# Fitting a nanobody to a bacterial DUF2200 protein

The surface this nanobody covers on its target, a bacterial DUF2200 domain-containing protein, is mostly helical, mixing small nonpolar side chains with aromatic and charged ones. All structures here come from modelling, and their effects on binding are predicted rather than measured.

Target: MAPHRIFGMTFASIYPHYVAKVERKGHTVEELHTVITWLTGYDEAGIAQTLADERTMEDFFAQAPAMNPHTGLITGVICGVRVEEIEDPLMQQIRWMDKLVDEVARGKKMTSILRAPAA

Starting nanobody: QVQLVESGGGLVQAGGSLRLSCAASGFTDGIGLMAWFRRAPGKEREFVAAILVSIGKTFYTDSVKGRFTISRDHAKNTVSLQMNSLRPEDTAVYYCAAVQFIRSGGYYSSRKYWGQGTRVTVSA

The two are predicted to dock like this:
């Protein structure tokens, strides 16, 4: 099976779309970076480095410092599919990020976006 | 035709300061991010600092935070790196990089450009 075209796209080519999406709805780059950091473990310098070294989406996730252990709590529809039902691991990681960014843009509370298991 | 030209490198004593400049020319589309990298002898090129042009947000690697300041000159399409409190460990060739965000025919891509580098030597 041929890999999805998005796997070879750079994170730098996707990132401006995320910025535009959240800012158009009155949300901030800081909120965007908060969800990216939660999902992947990249800090601010790490995000900048992935933009500057033109890391592909595949490498972006493969080299993530610490994928969040609670990503299984990310559910719902994005891009026409339910994220919890995606079988390809890389596609699921990409759609997890898409979902979290969409939730920032929709004004969901950060405490709800950053999933945590019940105590 | 796209060119990045660094300047401002040199020899300086520890504790001193230098200001690097990078002039960008030949870009037909907007530059999305400008950055400084450095390569010390025998090491791989490492990230130093970046500025996201659209919003002016700056980023730094931990080892330079508080000592280096990246800034963009609104008038001349240049980026500068003010390096204060220099240490011998900062000795390296410093490279300017620019990442151009490209949108064409429904496709998104990015293109990175490198300058030739400018040498910074910090003596003890």
């Amino acid at each position: 099976m041929a890999p999805h075209r998005i796997f070879g796209m750079t994170f730098a080519s996707i990132y401006p779309h995320y910025v535009a999406k959240v800012e158009r709805k009155g949300h901030t780059v800081e909120e965007l970076h908060t969800v990216i950091t939660w999902l992947t473990g990249y800090d601010e310098a790490g995000i900048a480095q992935t933009l500057a070294d033109e890391r592909t989406m595949e490498d972006f996730f493969a080299q993530a410092p610490a994928m969040n252990p609670h990503t299984g709590l990310i559910t719902g529809v994005i891009c026409g599919v339910r994220v919890e039902e995606i079988e390809d691991p890389l596609m699921q990681q990409i759609r997890w990020m898409d979902k979290l960014v969409d939730e920032v843009a929709r004004g969901k509370k950060m405490t709800s976006i950053l999933r945590a298991p019940a105590a | 035709q796209v060119q990045l030209v660094e300047s401002g490198g040199g020899l300086v004593q520890a504790g001193g300061s230098l200001r690097l400049s990078c002039a960008a020319s030949g870009f037909t589309d907007g530059i999305g991010l400008m950055a400084w990298f450095r390569r010390a002898p025998g090491k791989e090129r490492e990230f130093v600092a970046a500025i996201l042009v659209s919003i002016g947000k700056t980023f730094y690697t931990d080892s330079v935070k508080g000592r280096f300041t990246i800034s963009r000159d609104h008038a001349k399409n240049t980026v500068s790196l003010q390096m204060n409190s220099l240490r011998p460990e900062d000795t390296a060739v410093y490279y300017c990089a620019a990442v151009q965000f490209i949108r064409s025919g429904g496709y998104y891509s990015s293109r990175k450009y490198w300058g030739q580098g400018t040498r910074v030597t910090v003596s003890a």

Numbering is sequential along each chain, rather than by antibody convention. Each candidate is a mutation of the incumbent, the best binder design so far.

## 1. G32Y

Q: Binder Gly32, in CDR1, has no steady target contact. What does tyrosine do here?

A: The candidate is predicted to bind far more weakly and is dropped. It has no reliable pose, so contacts cannot explain why.

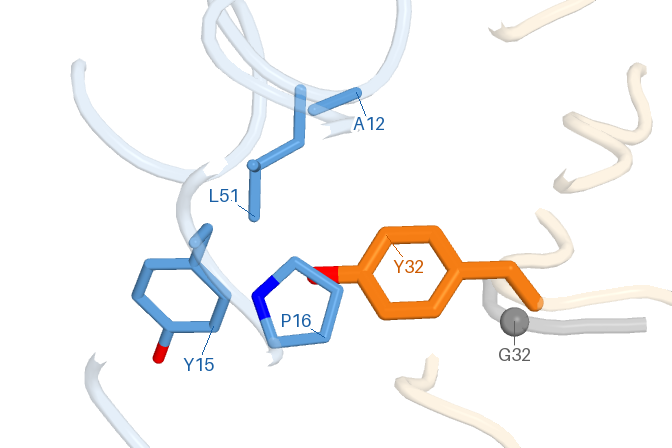
G32Y with target Ala12, Tyr15, Pro16 and Leu51, showing the old side chain gray, the new orange and the target's residues blue. Only one of the repeated predictions is pictured each time, with dashes for its possible hydrogen bonds; the description keeps to bonds found in a majority of the models.

## 2. K112A

Q: Binder Lys112, in CDR3, lies against target Ala52, Asp53 and Glu54. It hydrogen-bonds to the Ala52 backbone and, through its own backbone, to Glu54. How does alanine fare?

A: Predicted to bind far more tightly, this candidate becomes the incumbent. Ala112 keeps the backbone bond and packing with target Glu54. Among other shifts, binder Phe37 and Trp114 gain target Gln49 and Ala52, respectively, while binder Ser110 loses its bond to Glu54. Removing the long side chain may let the framework settle closer.

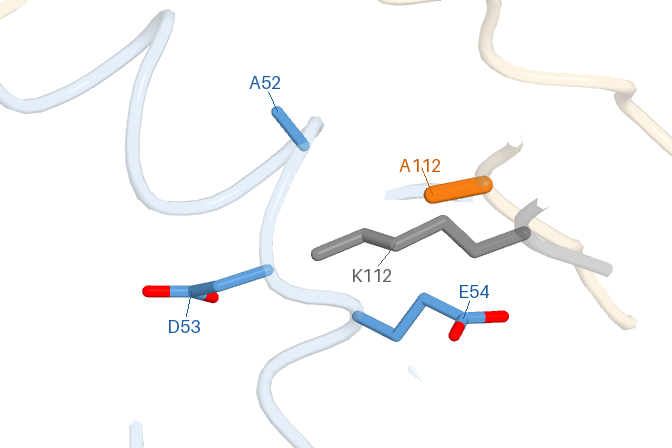
K112A with target Ala52, Asp53 and Glu54.

## 3. G32Y

Q: With K112A in place, binder Gly32 still lacks a steady partner. What does tyrosine do now?

A: Predicted binding is about unchanged, and glycine stays. Tyr32 hydrogen-bonds to the target's Ala12 backbone and meets Tyr15 and Pro16, but binder Leu52 and Phe101 lose contacts there, perhaps offsetting the gain. A mutation's effect can depend on the rest of the design.

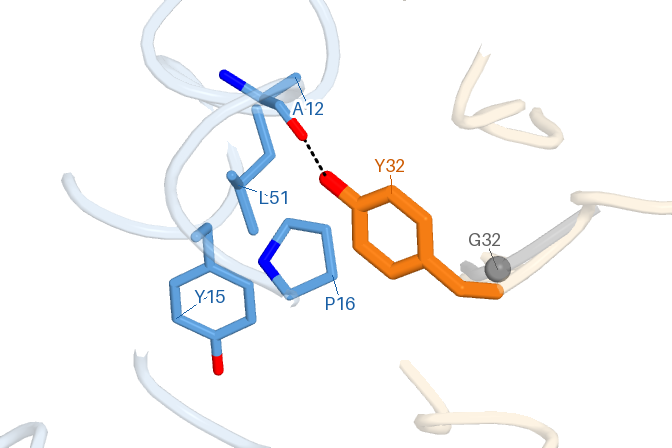
G32Y with target Ala12, Tyr15, Pro16 and Leu51.

## 4. S110N

Q: Binder Ser110, in CDR3, hydrogen-bonds to target Thr10 and touches Ala12. What happens with asparagine?

A: The nanobody is predicted to bind much more weakly, so serine stays. No dependable pose emerges; the larger amide may not fit where the hydroxyl does.

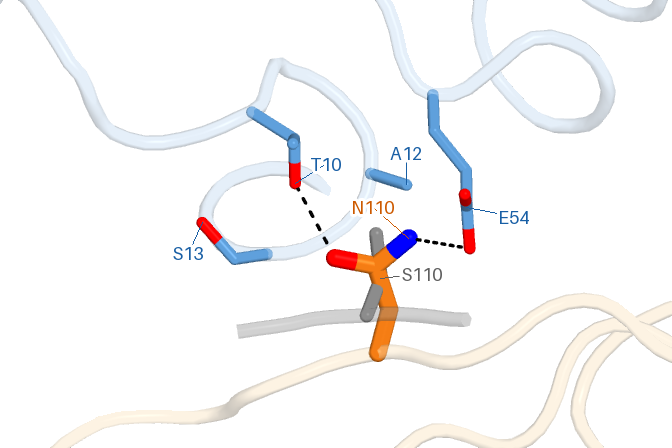
S110N with target Thr10, Ala12, Ser13 and Glu54.

## 5. G30S

Q: Binder Gly30, in CDR1, makes no lasting target contact. How does serine compare?

A: Predicted binding holds level, and the incumbent stands. Ser30 finds no steady partner either, probably because it lies too far away.

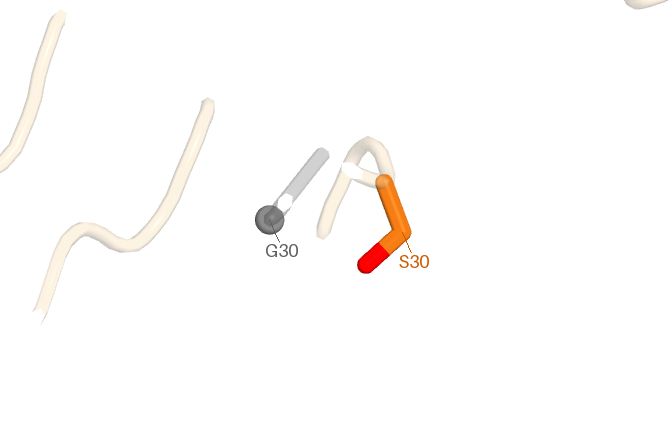
G30S, with no target residue near enough to draw.

## 6. F59Q

Q: Binder Phe59, in CDR2, rests on target Val29 and His33. What does glutamine do?

A: This candidate is predicted to bind far more weakly and is discarded. Its placement is uncertain, but a flexible polar amide is plausibly a poor substitute for the ring's broad packing face.

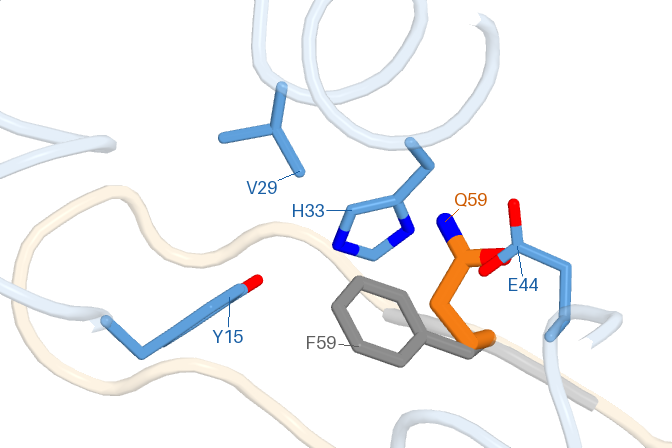
F59Q laid onto the earlier design's pose, with target Tyr15, Val29, His33 and Glu44.

## 7. R111K

Q: Binder Arg111, in CDR3, hydrogen-bonds through its backbone to target Glu54. What happens with lysine?

A: The prediction is about the same, and arginine stays. Lys111 only grazes target Glu54, suggesting that neither this bond nor arginine's particular shape is essential.

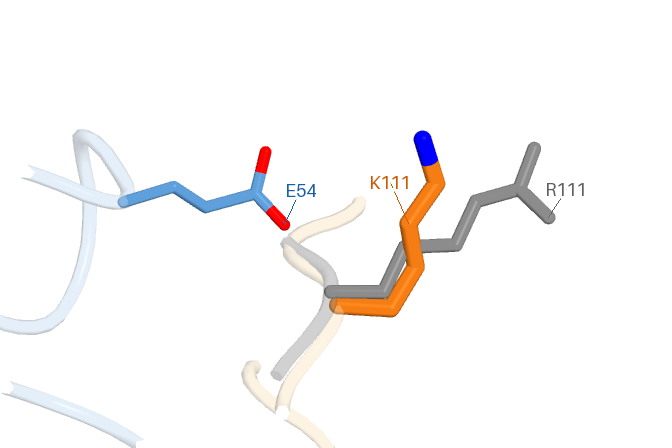
R111K with target Glu54.

## 8. Y108H

Q: Binder Tyr108, in CDR3, leans on target His17. How does histidine fare?

A: It is predicted to bind about as tightly and is not adopted. The smaller ring touches target Ser13 instead, apparently an even trade.

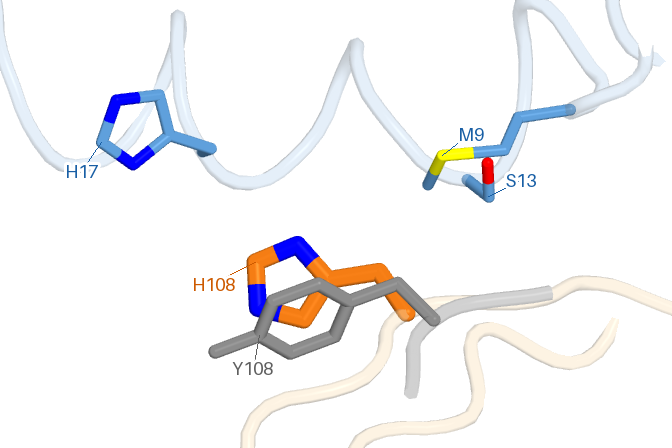
Y108H with target Met9, Ser13 and His17.

## 9. F101L

Q: Binder Phe101, in CDR3, covers target Ala12 and Pro16. What does leucine do?

A: With leucine, the design is predicted to bind far more weakly, so phenylalanine remains. There is no trustworthy pose. Flat aromatic rings pack well against proline, and a branched side chain may not reproduce that fit.

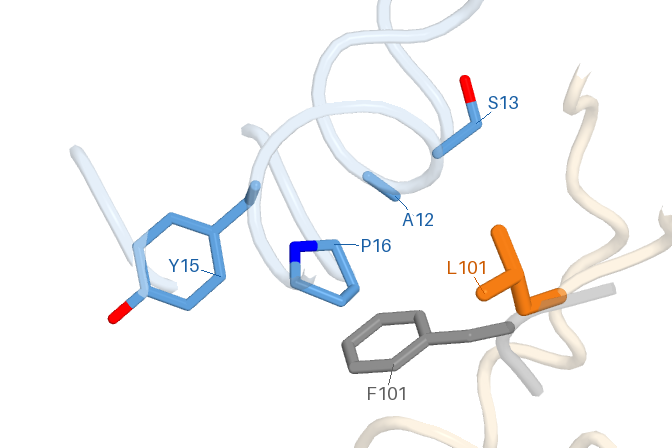
F101L with target Ala12, Ser13, Tyr15 and Pro16.

## 10. V99L

Q: Binder Val99, in CDR3, touches target Ala52. How does leucine compare?

A: It is predicted to bind much more weakly and is set aside. Leu99 reaches target Ala12 and Leu51 instead. The extra length may disturb the surrounding fit, though the contacts alone do not explain the loss.

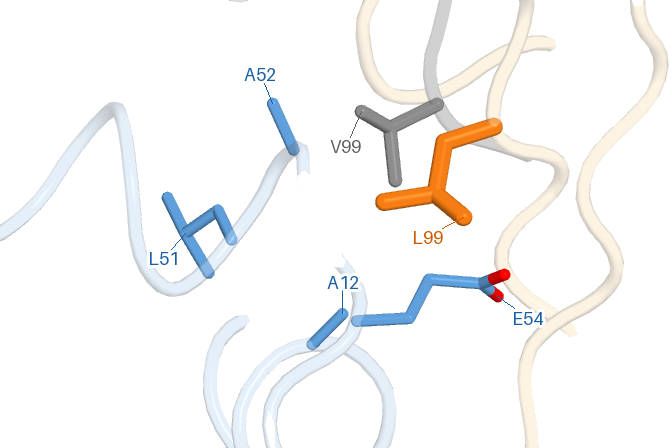
V99L with target Ala12, Leu51, Ala52 and Glu54.

## 11. L52Q

Q: Binder Leu52, in CDR2, sits against target Tyr15. What happens with glutamine?

A: The incumbent stays, as the candidate is predicted to bind far more weakly. No convincing pose is found; burying an amide against the target's ring may cost hydrogen bonds to water without replacing them.

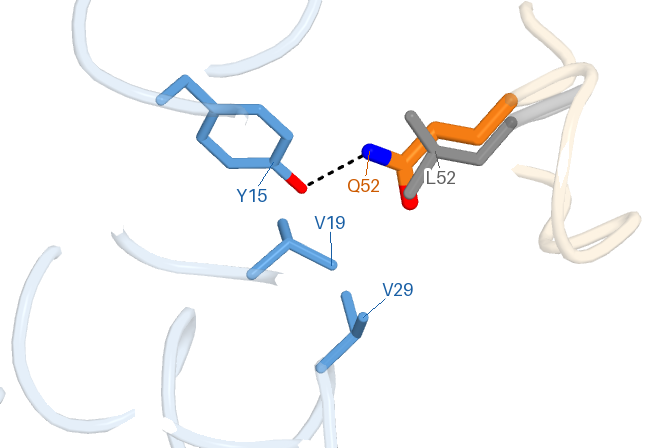
L52Q with target Tyr15, Val19 and Val29.

## 12. K57Y

Q: Binder Lys57, in CDR2, lies against target Glu30 and forms a salt bridge with it. What does tyrosine do?

A: The candidate is predicted to bind far more tightly, and K57Y joins K112A in the incumbent. Tyr57 spreads over target Val29, Glu30 and His33 and hydrogen-bonds to Glu44. Binder Phe59, Phe101 and Tyr108 also gain packing. A broad ring with an anchored hydroxyl probably outweighs the salt bridge, an interaction that water can weaken.

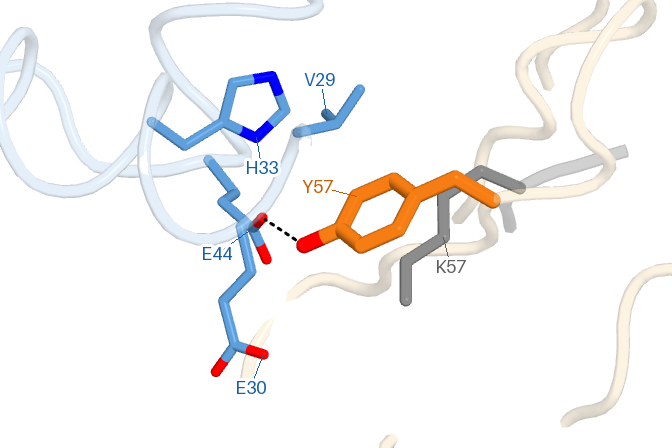
K57Y with target Val29, Glu30, His33 and Glu44.

## 13. G106H

Q: Binder Gly106, in CDR3, just brushes target His17. How does histidine fare?

A: Predicted binding hardly moves, so glycine stays. The backbone of His106 hydrogen-bonds to target His17, perhaps merely replacing a bond to water.

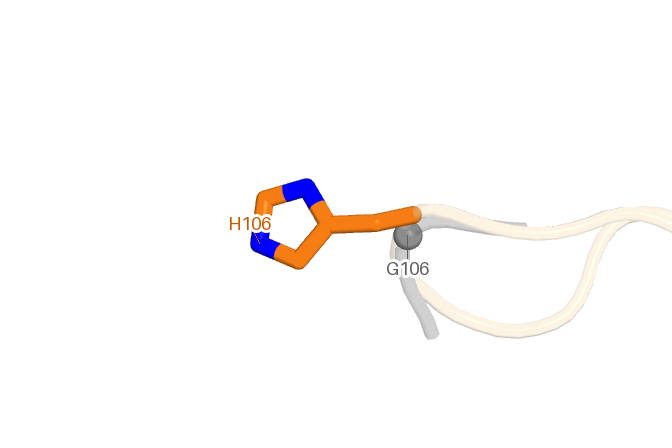
G106H, with no target residue near enough to draw.

## 14. Y107S

Q: Binder Tyr107, in CDR3, lies along target Arg5 and hydrogen-bonds to it. What happens with serine?

A: The candidate is predicted to bind about equally well, and tyrosine stays. Ser107 has no steady contact, and some packing elsewhere lapses, suggesting that these interactions contribute little.

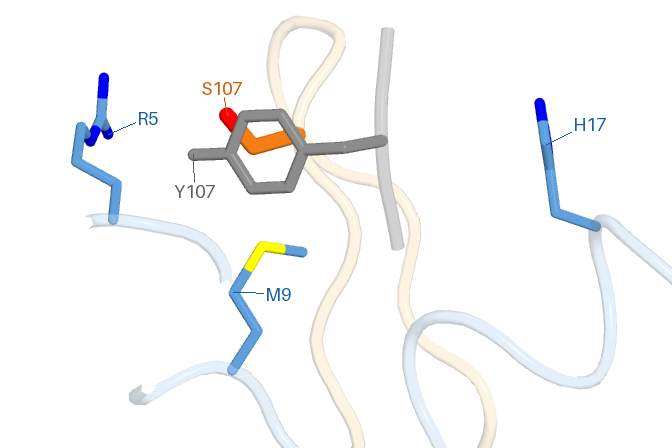
Y107S with target Arg5, Met9 and His17.

## 15. I55T

Q: Binder Ile55, in CDR2, contacts target Glu23 and Val29. How does threonine compare?

A: Predicted binding is similar, leaving the incumbent in place. Thr55 keeps the same partners, probably because it branches like isoleucine and the partly polar site accepts a hydroxyl.

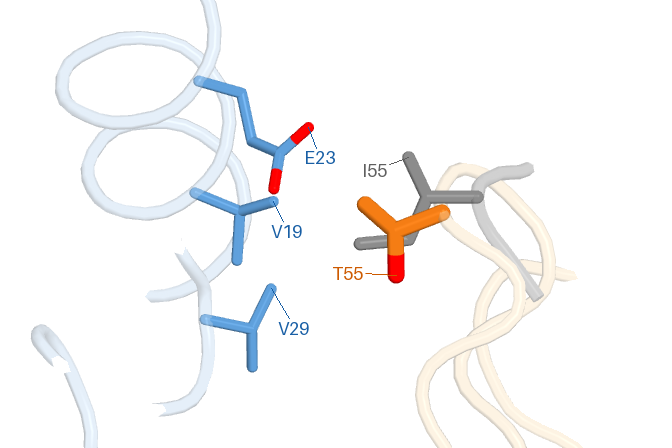
I55T with target Val19, Glu23 and Val29.

## 16. Y108W

Q: Binder Tyr108 now touches target Ser13, Pro16 and His17. What does tryptophan do?

A: No real change in binding is predicted, and the mutation is not kept. Trp108 retains only target Ser13, so the other contacts seem dispensable.

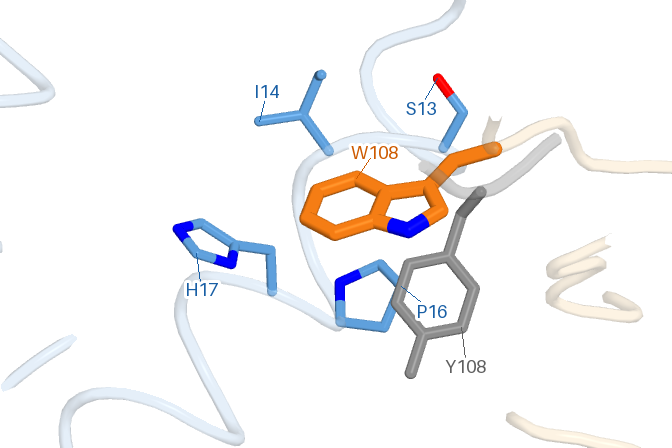
Y108W with target Ser13, Ile14, Pro16 and His17.

## 17. F101W

Q: Binder Phe101 now covers target Ala12, Tyr15 and Pro16. How does tryptophan fare?

A: It is predicted to bind about as tightly, so phenylalanine stays. Trp101 rests on target Tyr15 and Pro16 and hydrogen-bonds to the Ala12 backbone, while binder Val99 loses target Ala52. Taken with F101L, this suggests that an aromatic face is what matters.

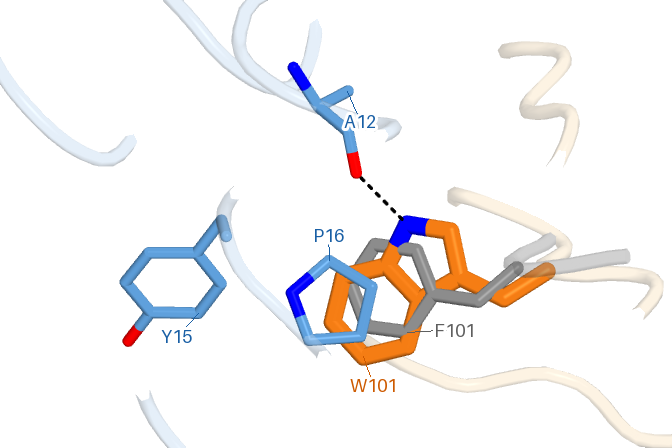
F101W with target Ala12, Tyr15 and Pro16.

## 18. Y108M

Q: Binder Tyr108 still meets target Ser13, Pro16 and His17. What happens with methionine?

A: Predicted binding stays level, and tyrosine is retained. Met108 only skims target Met9 and Ser13, so this position appears not to need a ring.

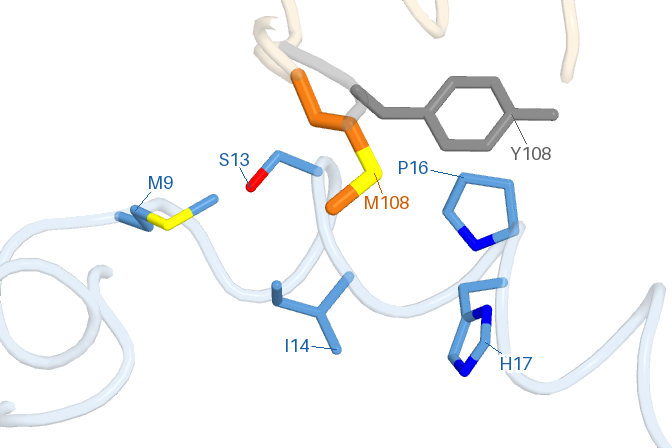
Y108M with target Met9, Ser13, Pro16 and His17.

## The resulting design

The best design carries K57Y and K112A. It is predicted to bind far more tightly than the starting nanobody, with a confidently modelled interface.

Final nanobody: QVQLVESGGGLVQAGGSLRLSCAASGFTDGIGLMAWFRRAPGKEREFVAAILVSIGYTFYTDSVKGRFTISRDHAKNTVSLQMNSLRPEDTAVYYCAAVQFIRSGGYYSSRAYWGQGTRVTVSA

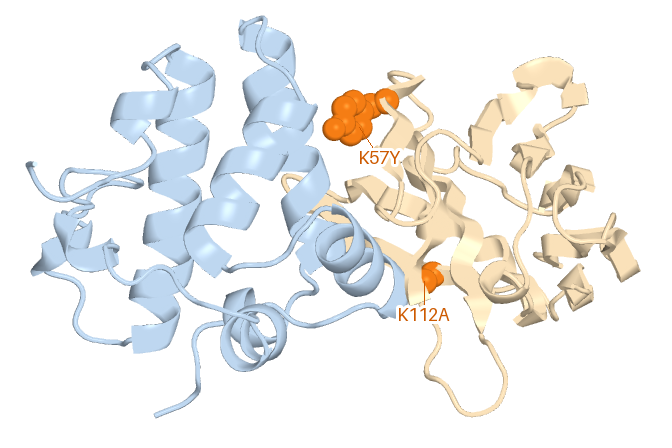
The whole final complex, with the target pale blue, the binder pale orange and the side chains changed by K57Y and K112A as orange spheres.

## What this target wants

In the binder's CDR2, the predictions favor broad packing: Tyr57 across target Val29, Glu30 and His33 with a hydrogen bond to Glu44, aromatic Phe59 beside it, and nonpolar Leu52 against target Tyr15. In CDR3, they favor phenylalanine or tryptophan at 101, over target Tyr15 and Pro16.

Elsewhere they favor compact binder side chains: Val99 at target Ala52, Ser110 bonding to target Thr10, and Ala112 at target Ala52 and Glu54. The binder's framework aromatics Phe37, Phe47 and Trp114 cover the target helix from Ala45 to Ala52, though no candidate tests them. Binder positions 30, 55, 106, 107, 108 and 111 tolerate the mutations tried without gaining from them.

The predictions argue against glutamine at binder position 52 or 59, leucine at 99 or 101, asparagine at 110, and lysine at 57 or 112. Tyrosine at 32 is neutral at best, a reminder that new contacts alone do not ensure tighter predicted binding.